Researcher: The target is an alpha/beta fold family hydrolase from Myxococcota.

Target sequence: MSMSPAVQRSDDQKPALLMLHGFALDARMWRRQVEVFSDEFRIVTVDLPGFGAQARDVGEVSPAEEVGRAMDAAGLTSAHVLAASFGAAVATDFALRFPRRVQSLSFVGPQLLGRRLGIESWNRCVSLASDGDITTAAEVWLDDPLYLGLRHDEDLFEEVRQIVLDYGGAHWTGRVTSSWLDADPAPRLKELQTPALIMSGEGDLPSFLQMAEAYAKSLPRARREIVQGAGHMVNLEVPDHFNAVVYDFLQSLSR

Starting binder: MTNEEKLKEIIKEGKAKGKTVKQIRKVMNAFADTFLMDSGEADKVNEIMALVREFVAELEEEAAQ

Structure prediction before any mutation:
């Protein structure tokens, strides 16, 4: 969808950095990264189908193809990709199909298709949303252990809460269903020569830590970073440290 | 119970409750996404959505008669 917000067009000579959000969030989750990286990168943030500004009843849709359309609309042949959680599954699907369009991958708390996530709140969210209780479903989602690291900062948590409330439950109500160009990516990761940073908070859920390890072991050019004192939402929980690690990785690619 | 049998059950229950084809489709769509968010089986999501498209077409044809 060409409805992506805020393409920063400050300098055509800057390398492009595409940002893909996690489930129930949207491009706003990247504010602390946009603020820091916009000096050196041309930033493109994307609201994936069913989220943020793309919260429509669109039925079955390929998020990876929509990423390609967002890049085309921004005039980007290729980009560095920063992706969180669900967004990393989308980025992987995109990179396997269009490897020449992806200059690097930086993942935080990544989902790997074909692996159990174990998100215990999911079925309750679907049940509540199908009964029309969208707000209650969003509150159940926010109570998931995925969000525990945000609870100590009331302003940060409220910022994230508003994004989740704005999501509106498109997937929970079946108004949007994601389709995948390659639904079983793990056996093919070894073929991606794309440089990758795989970052996790030390306190992330075991399933997400296991998926991150799988990415790190399977991608030939992977760098693995564990961040102490952070859970699932590293870019929100410890933004200065997160930004430093990502920046160092991206700078290493110029050497 | 197979995923096809589960979808047929959703259709049967939806018809019994007087749901529209659009409403039944949305329940089937949400069922497919469970495989993504619990088991991570995105290939099953794609497989289920192929069946959903077939069943919706049949339901729409029935409703037009």

Modeller: All structures and outcomes here are computed predictions about the interface, not measurements.

Researcher: What happens with lysine in place of Ala30 and phenylalanine in place of Leu36, in the binder's second helix?

Modeller: The variant is less likely to bind, by the model. Ala30 grazed the target's Val126, His171, Trp172 and Gly174, and Leu36 rested on its Trp180. Larger side chains may crowd these spots, but there is no reliable pose to check.

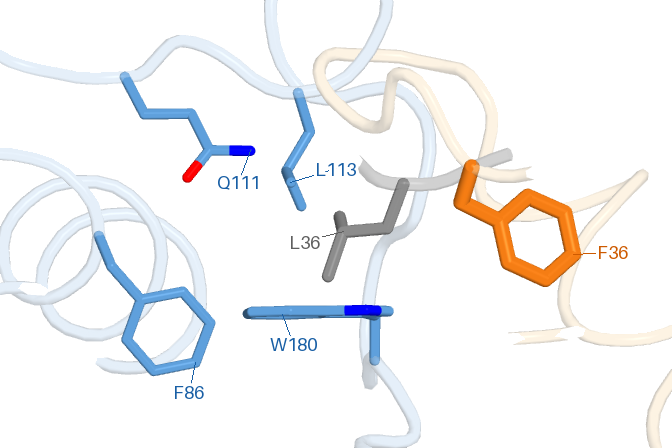
Phenylalanine in place of Leu36, overlaid on the earlier pose near target Leu113 and Trp180, with the old side chain gray, the new orange and target residues blue. The close-ups each come from a single predicted structure, whose polar contacts are dashed; a bond that most other predictions lack is treated as absent in the text.

Researcher: And lysine in place of Arg25, with arginine in place of Met49 in the third helix?

Modeller: That pair is predicted to diminish binding. Arg25 only brushed target Gly59, while Met49 lay against target Glu60 and Thr177. Arginine could in principle pair with that glutamate, but the variant's placement is too uncertain to tell.

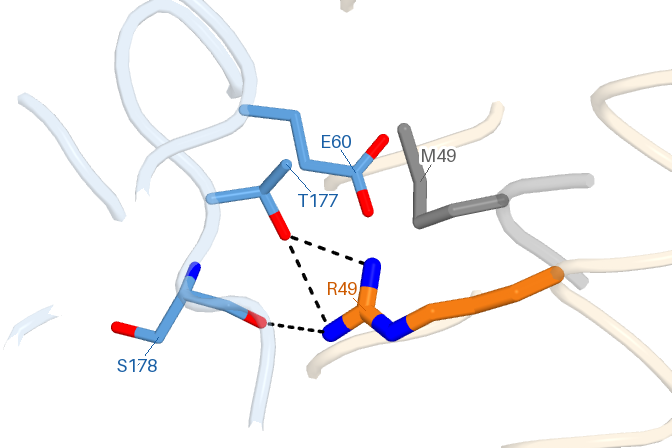
Arginine in place of Met49, near target Glu60, Thr177 and Ser178.

Researcher: What about tyrosine in place of Lys22 and isoleucine in place of Leu36, both in the second helix?

Modeller: It is a poorer predicted binder. It removes a positive charge near target Asp57 and reshapes the side chain that met target Trp180. Without a dependable pose, the cause stays open.

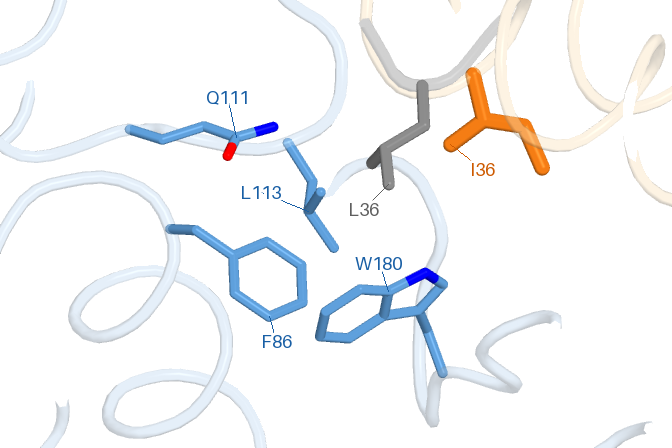
Isoleucine in place of Leu36, near target Leu113 and Trp180.

Researcher: Along that helix, threonine in place of Asp33 and isoleucine in place of Met37?

Modeller: Together they are computed to be unfavorable. Asp33 leaned on target Thr177, and Met37 reached a hydrophobic patch formed by the target's Phe23, Leu117 and Trp122. Branched isoleucine may lack methionine's flexible reach, though the new contacts cannot be assigned with confidence.

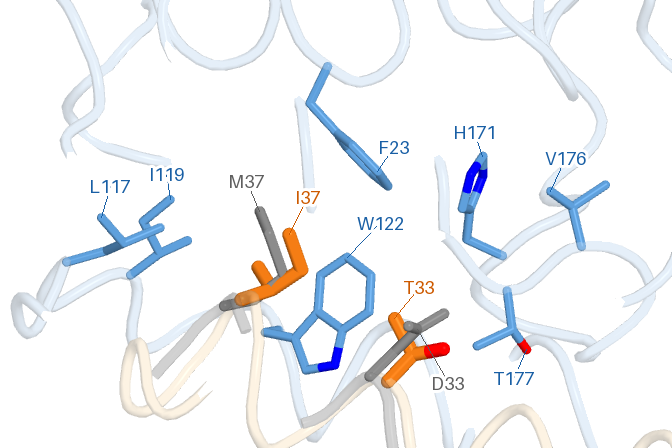
Isoleucine in place of Met37 and threonine in place of Asp33, near target Phe23, Leu117, Trp122 and Thr177.

Researcher: How about phenylalanine in place of Arg25, with isoleucine in place of Val45 in the third helix?

Modeller: They are predicted to destabilize the complex, so the starting sequence remains the working design. Arg25 skimmed target Gly59, and Val45 skimmed target Thr177 and Ser178. No trustworthy pose emerges to explain the loss.

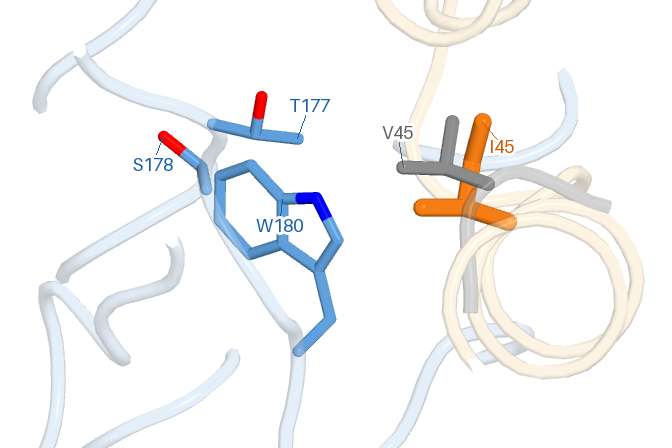
Isoleucine in place of Val45, overlaid on the earlier pose near target Thr177, Ser178 and Trp180.

Researcher: What does asparagine in place of Lys26 do, in the second helix?

Modeller: It is predicted to boost binding greatly, and this becomes the working design. Lys26 formed a salt bridge with target Asp57 and lay against target Gly174 and Arg175. Asparagine keeps that packing, while the binder's Lys22 takes over the bridge. A shorter, neutral side chain probably sits more comfortably beside the positively charged arginine.

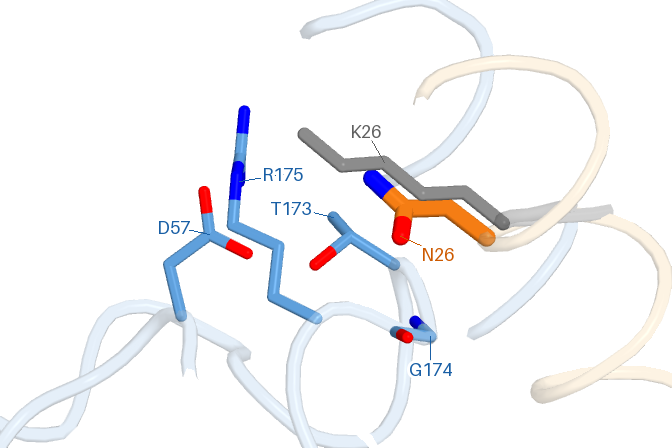
Asparagine in place of Lys26, near target Asp57, Gly174 and Arg175.

Researcher: And leucine in place of Asp33?

Modeller: By the model, that variant is less likely to bind. In the working design, Asp33 touches the target only lightly. Leucine presses against target Trp122 and His171, but the binder's Asp38 and Ser39 lose backbone hydrogen bonds to the target loop from Arg116 to Gly118. The added bulk may nudge the helix away from that loop.

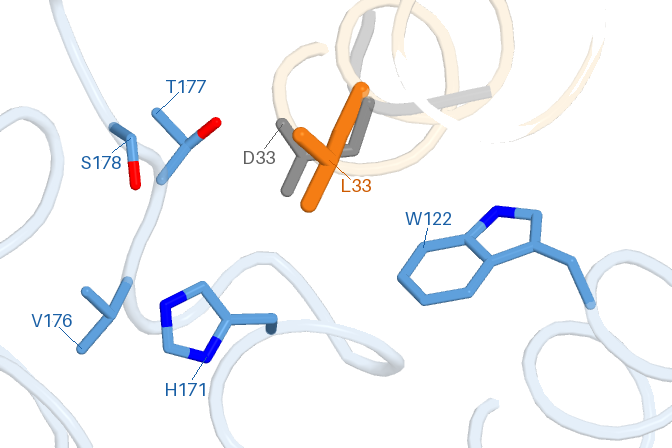
Leucine in place of Asp33, near target Trp122, His171 and Thr177.

Researcher: Next door, valine in place of Thr34?

Modeller: The mutation is computed to be unfavorable. Both residues merely graze target Trp122 and Asn123, so the contacts don't explain it. Their shapes are similar, which suggests that threonine's hydroxyl is useful here.

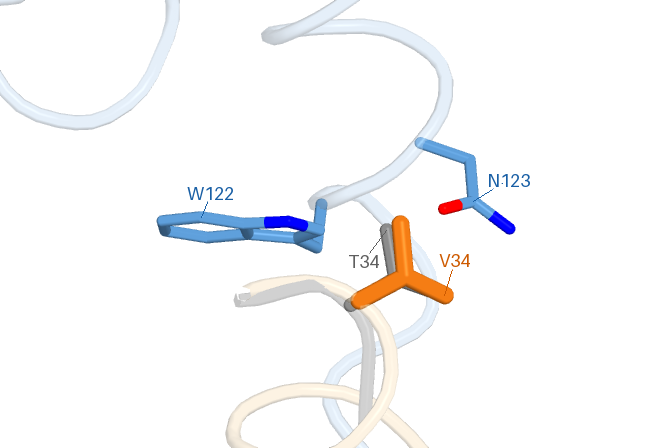
Valine in place of Thr34, near target Trp122 and Asn123.

Researcher: What about threonine in place of both Asp33 and Asp38, in the second helix?

Modeller: This is a better predicted binder, and both mutations carry forward. Thr33 goes beyond aspartate's light touch, packing against target Trp122 and hydrogen bonding to target Thr177. Thr38 also meets that tryptophan, and exchanges the salt bridge with target Arg116 for a hydrogen bond involving the backbone. The binder's Thr34 gains a hydrogen bond to the same tryptophan, although its Ser39 and Gly40 lose backbone bonds. Small, neutral side chains may suit this aromatic surface better than carboxylates, but neither mutation can be credited alone.

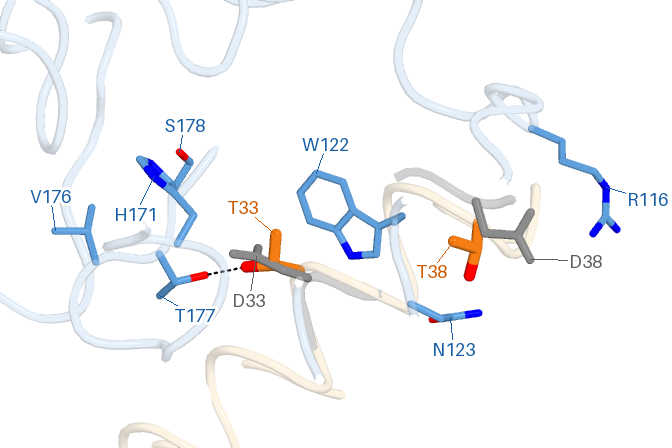
Threonine in place of Asp33 and Asp38, near target Arg116, Trp122 and Thr177.

Researcher: And alanine in place of Val27, earlier in that helix?

Modeller: Predicted binding is about unchanged, and the working design keeps valine. Either side chain scarcely reaches target Thr173, so the position seems to contribute little to the interface.

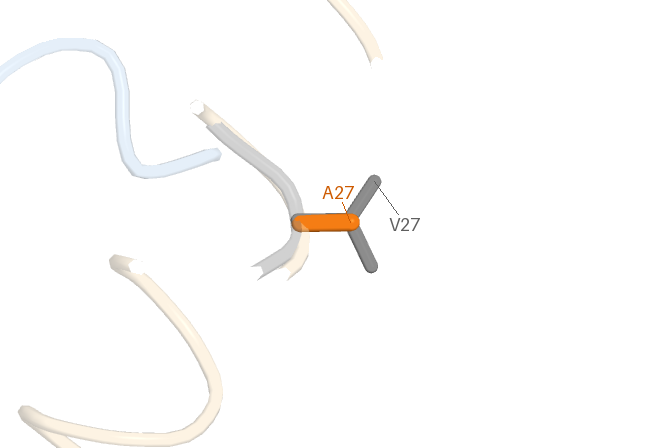
Alanine in place of Val27, with no target residue close enough to draw.

Researcher: What follows from phenylalanine in place of Leu36 and tryptophan in place of Met37?

Modeller: They are predicted to destabilize the complex severely. Phe36 keeps leucine's contact with target Leu113 but loses target Trp180. Trp37 occupies methionine's hydrophobic patch and adds target Ile119, yet loses the backbone hydrogen bond to target Leu117. The rings may be too bulky to let the helix seat closely, though either could be responsible.

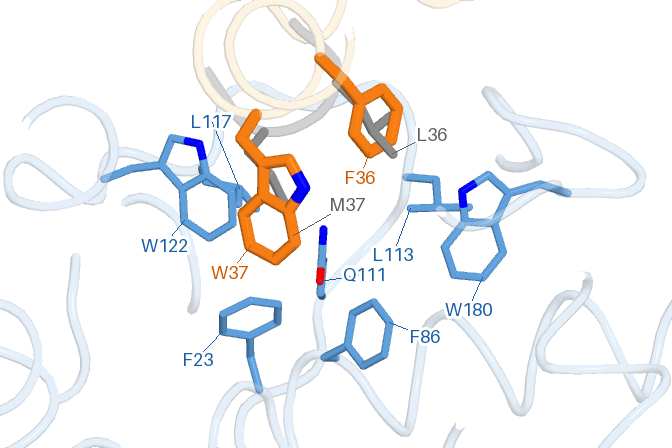
Tryptophan in place of Met37 and phenylalanine in place of Leu36, near target Leu113, Leu117, Trp122 and Trp180.

Researcher: How about tryptophan in place of Thr33, with isoleucine in place of Ala42 in the third helix?

Modeller: That is a far poorer predicted binder. Trp33 reaches target Phe86 and His171 and bonds to the backbone of target Val176, but threonine's hydrogen bond to target Thr177 is gone. Ile42 keeps target Ala183 and Asp184 while losing target Gly114. The binder's Met37 also loses its backbone bond to target Leu117, so the extra bulk seems to displace useful contacts.

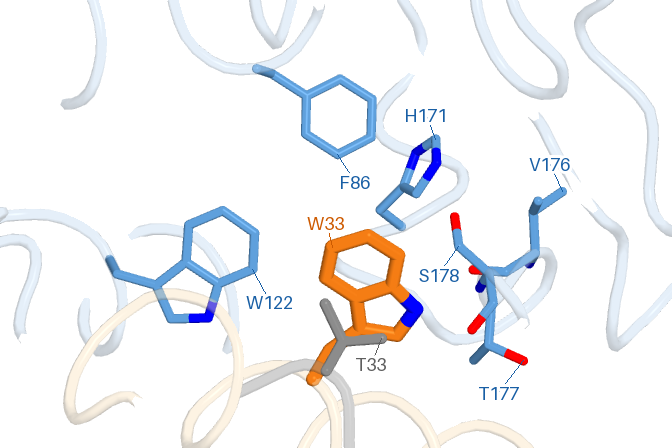
Tryptophan in place of Thr33, near target Phe86, Trp122, His171 and Val176.

Researcher: And arginine in place of Lys22, with serine in place of Arg53 in the third helix?

Modeller: The pair is predicted to diminish binding. Arg22 preserves the salt bridge to target Asp57 and adds packing there, whereas Ser53 loses the bridge to target Glu60 and finds no lasting partner. That lost charge pair is the likelier cause, though it isn't isolated.

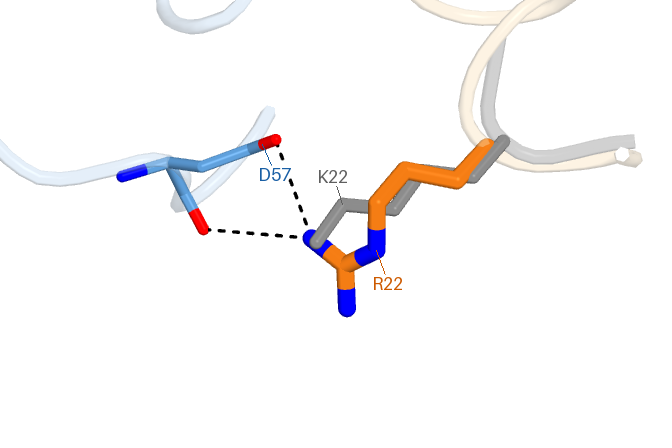
Arginine in place of Lys22, beside target Asp57.

Researcher: In the loop between those helices, histidine in place of Gly40?

Modeller: It is computed to be roughly neutral, so glycine stays. Either residue only brushes the target around Arg116. The binder's Asn46 gains a hydrogen bond to target Trp180's backbone, but its Met37 loses the bond to target Leu117, and its Asp43 approaches the like-charged target Asp184. These shifts may cancel.

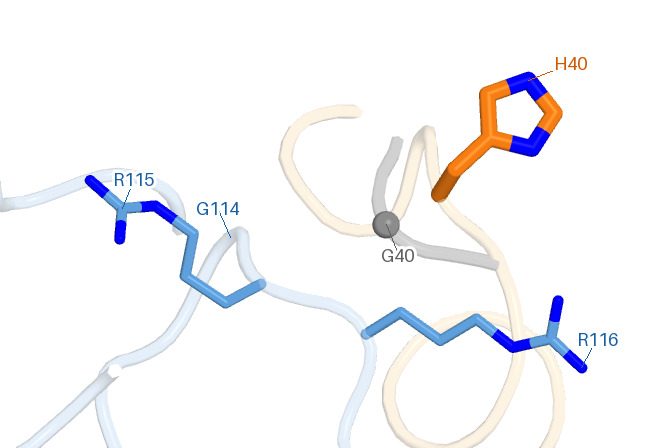
Histidine in place of Gly40, near target Gly114, Arg115 and Arg116.

Researcher: What about threonine in place of Ser39, at the second helix's end, and tryptophan in place of Val45?

Modeller: They are predicted to stabilize the complex, and both join the working design. Val45 lay against target Ala183, while Trp45 covers target Trp180 as well. Thr39 gives up serine's hydrogen bond to target Arg116. The binder's Leu36 shifts onto target Ala183, and its Asn26 bonds to target Asp57 as its Lys22 lets go. Packing between the tryptophans plausibly outweighs the losses, though the mutations' effects can't be separated.

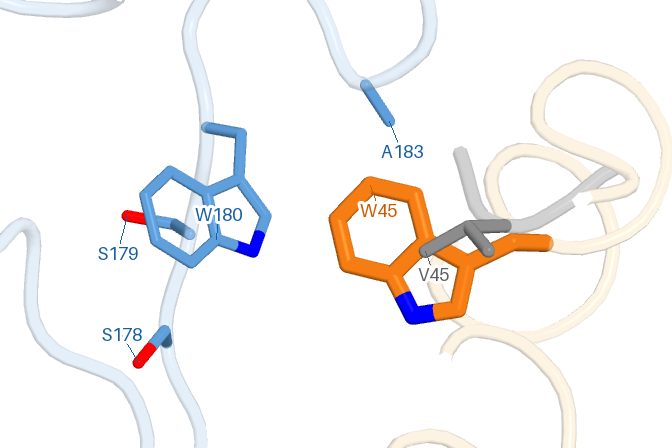
Tryptophan in place of Val45, near target Trp180 and Ala183.

Researcher: And glutamate in place of both Arg25 and Leu36?

Modeller: The model makes this variant less likely to bind. Arg25 by now forms a salt bridge with target Asp57, which glutamate cannot keep. The binder's Lys22 resumes that pairing, but its Asn26 loses its bond there. Glu36 trades packing on target Ala183 for a hydrogen bond to target Trp180. Negative charge probably suits neither the aspartate's surroundings nor that nonpolar surface.

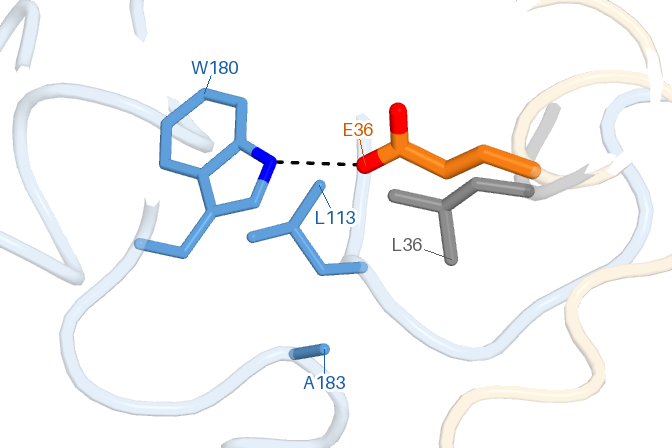
Glutamate in place of Leu36, near target Leu113, Trp180 and Ala183.

Researcher: Which design comes out best overall?

Modeller: The one with asparagine in place of Lys26, threonine in place of Asp33, Asp38 and Ser39, and tryptophan in place of Val45. It is a far better predicted binder than the start, with a confidently modelled interface.

Final binder: MTNEEKLKEIIKEGKAKGKTVKQIRNVMNAFATTFLMTTGEADKWNEIMALVREFVAELEEEAAQ

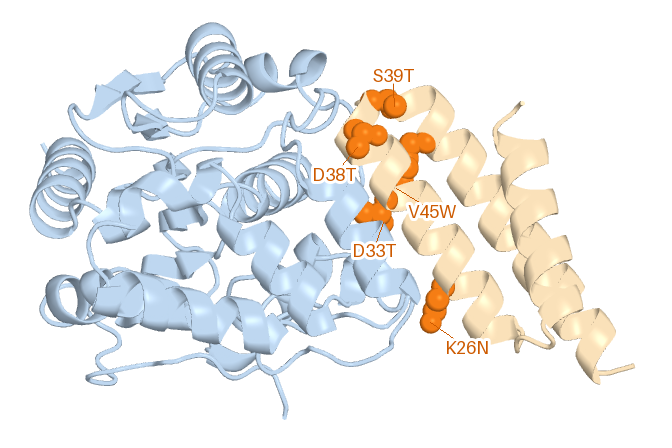
The final complex, with the target pale blue, the binder pale orange and side chains that differ from the start as orange spheres.

Researcher: So what does this target want from a binder?

Modeller: Around target Trp122, the predictions favor small, neutral threonines at binder positions 33, 34 and 38, with a flexible methionine at 37 whose backbone bonds to target Leu117. Around target Trp180 and Ala183, they favor nonpolar packing from the binder's Trp45, Leu36 and small Ala42. Near target Gly174, they favor neutral amides, the binder's Asn26 and Asn29, with position 26 the clearest gain from a single mutation. The target's Asp57 and Glu60 are met by binder arginines at 25 and 53, with Met49 also resting on the glutamate.

The predictions disfavor leucine at binder position 33 and valine at 34. Less certainly, since these mutations come in pairs, they also argue against aromatic rings at 33, 36 and 37, acids at 25 and 36, and losing the positive charge at 53. Extra packing tends not to pay when it costs backbone hydrogen bonds to the target loop around Leu117.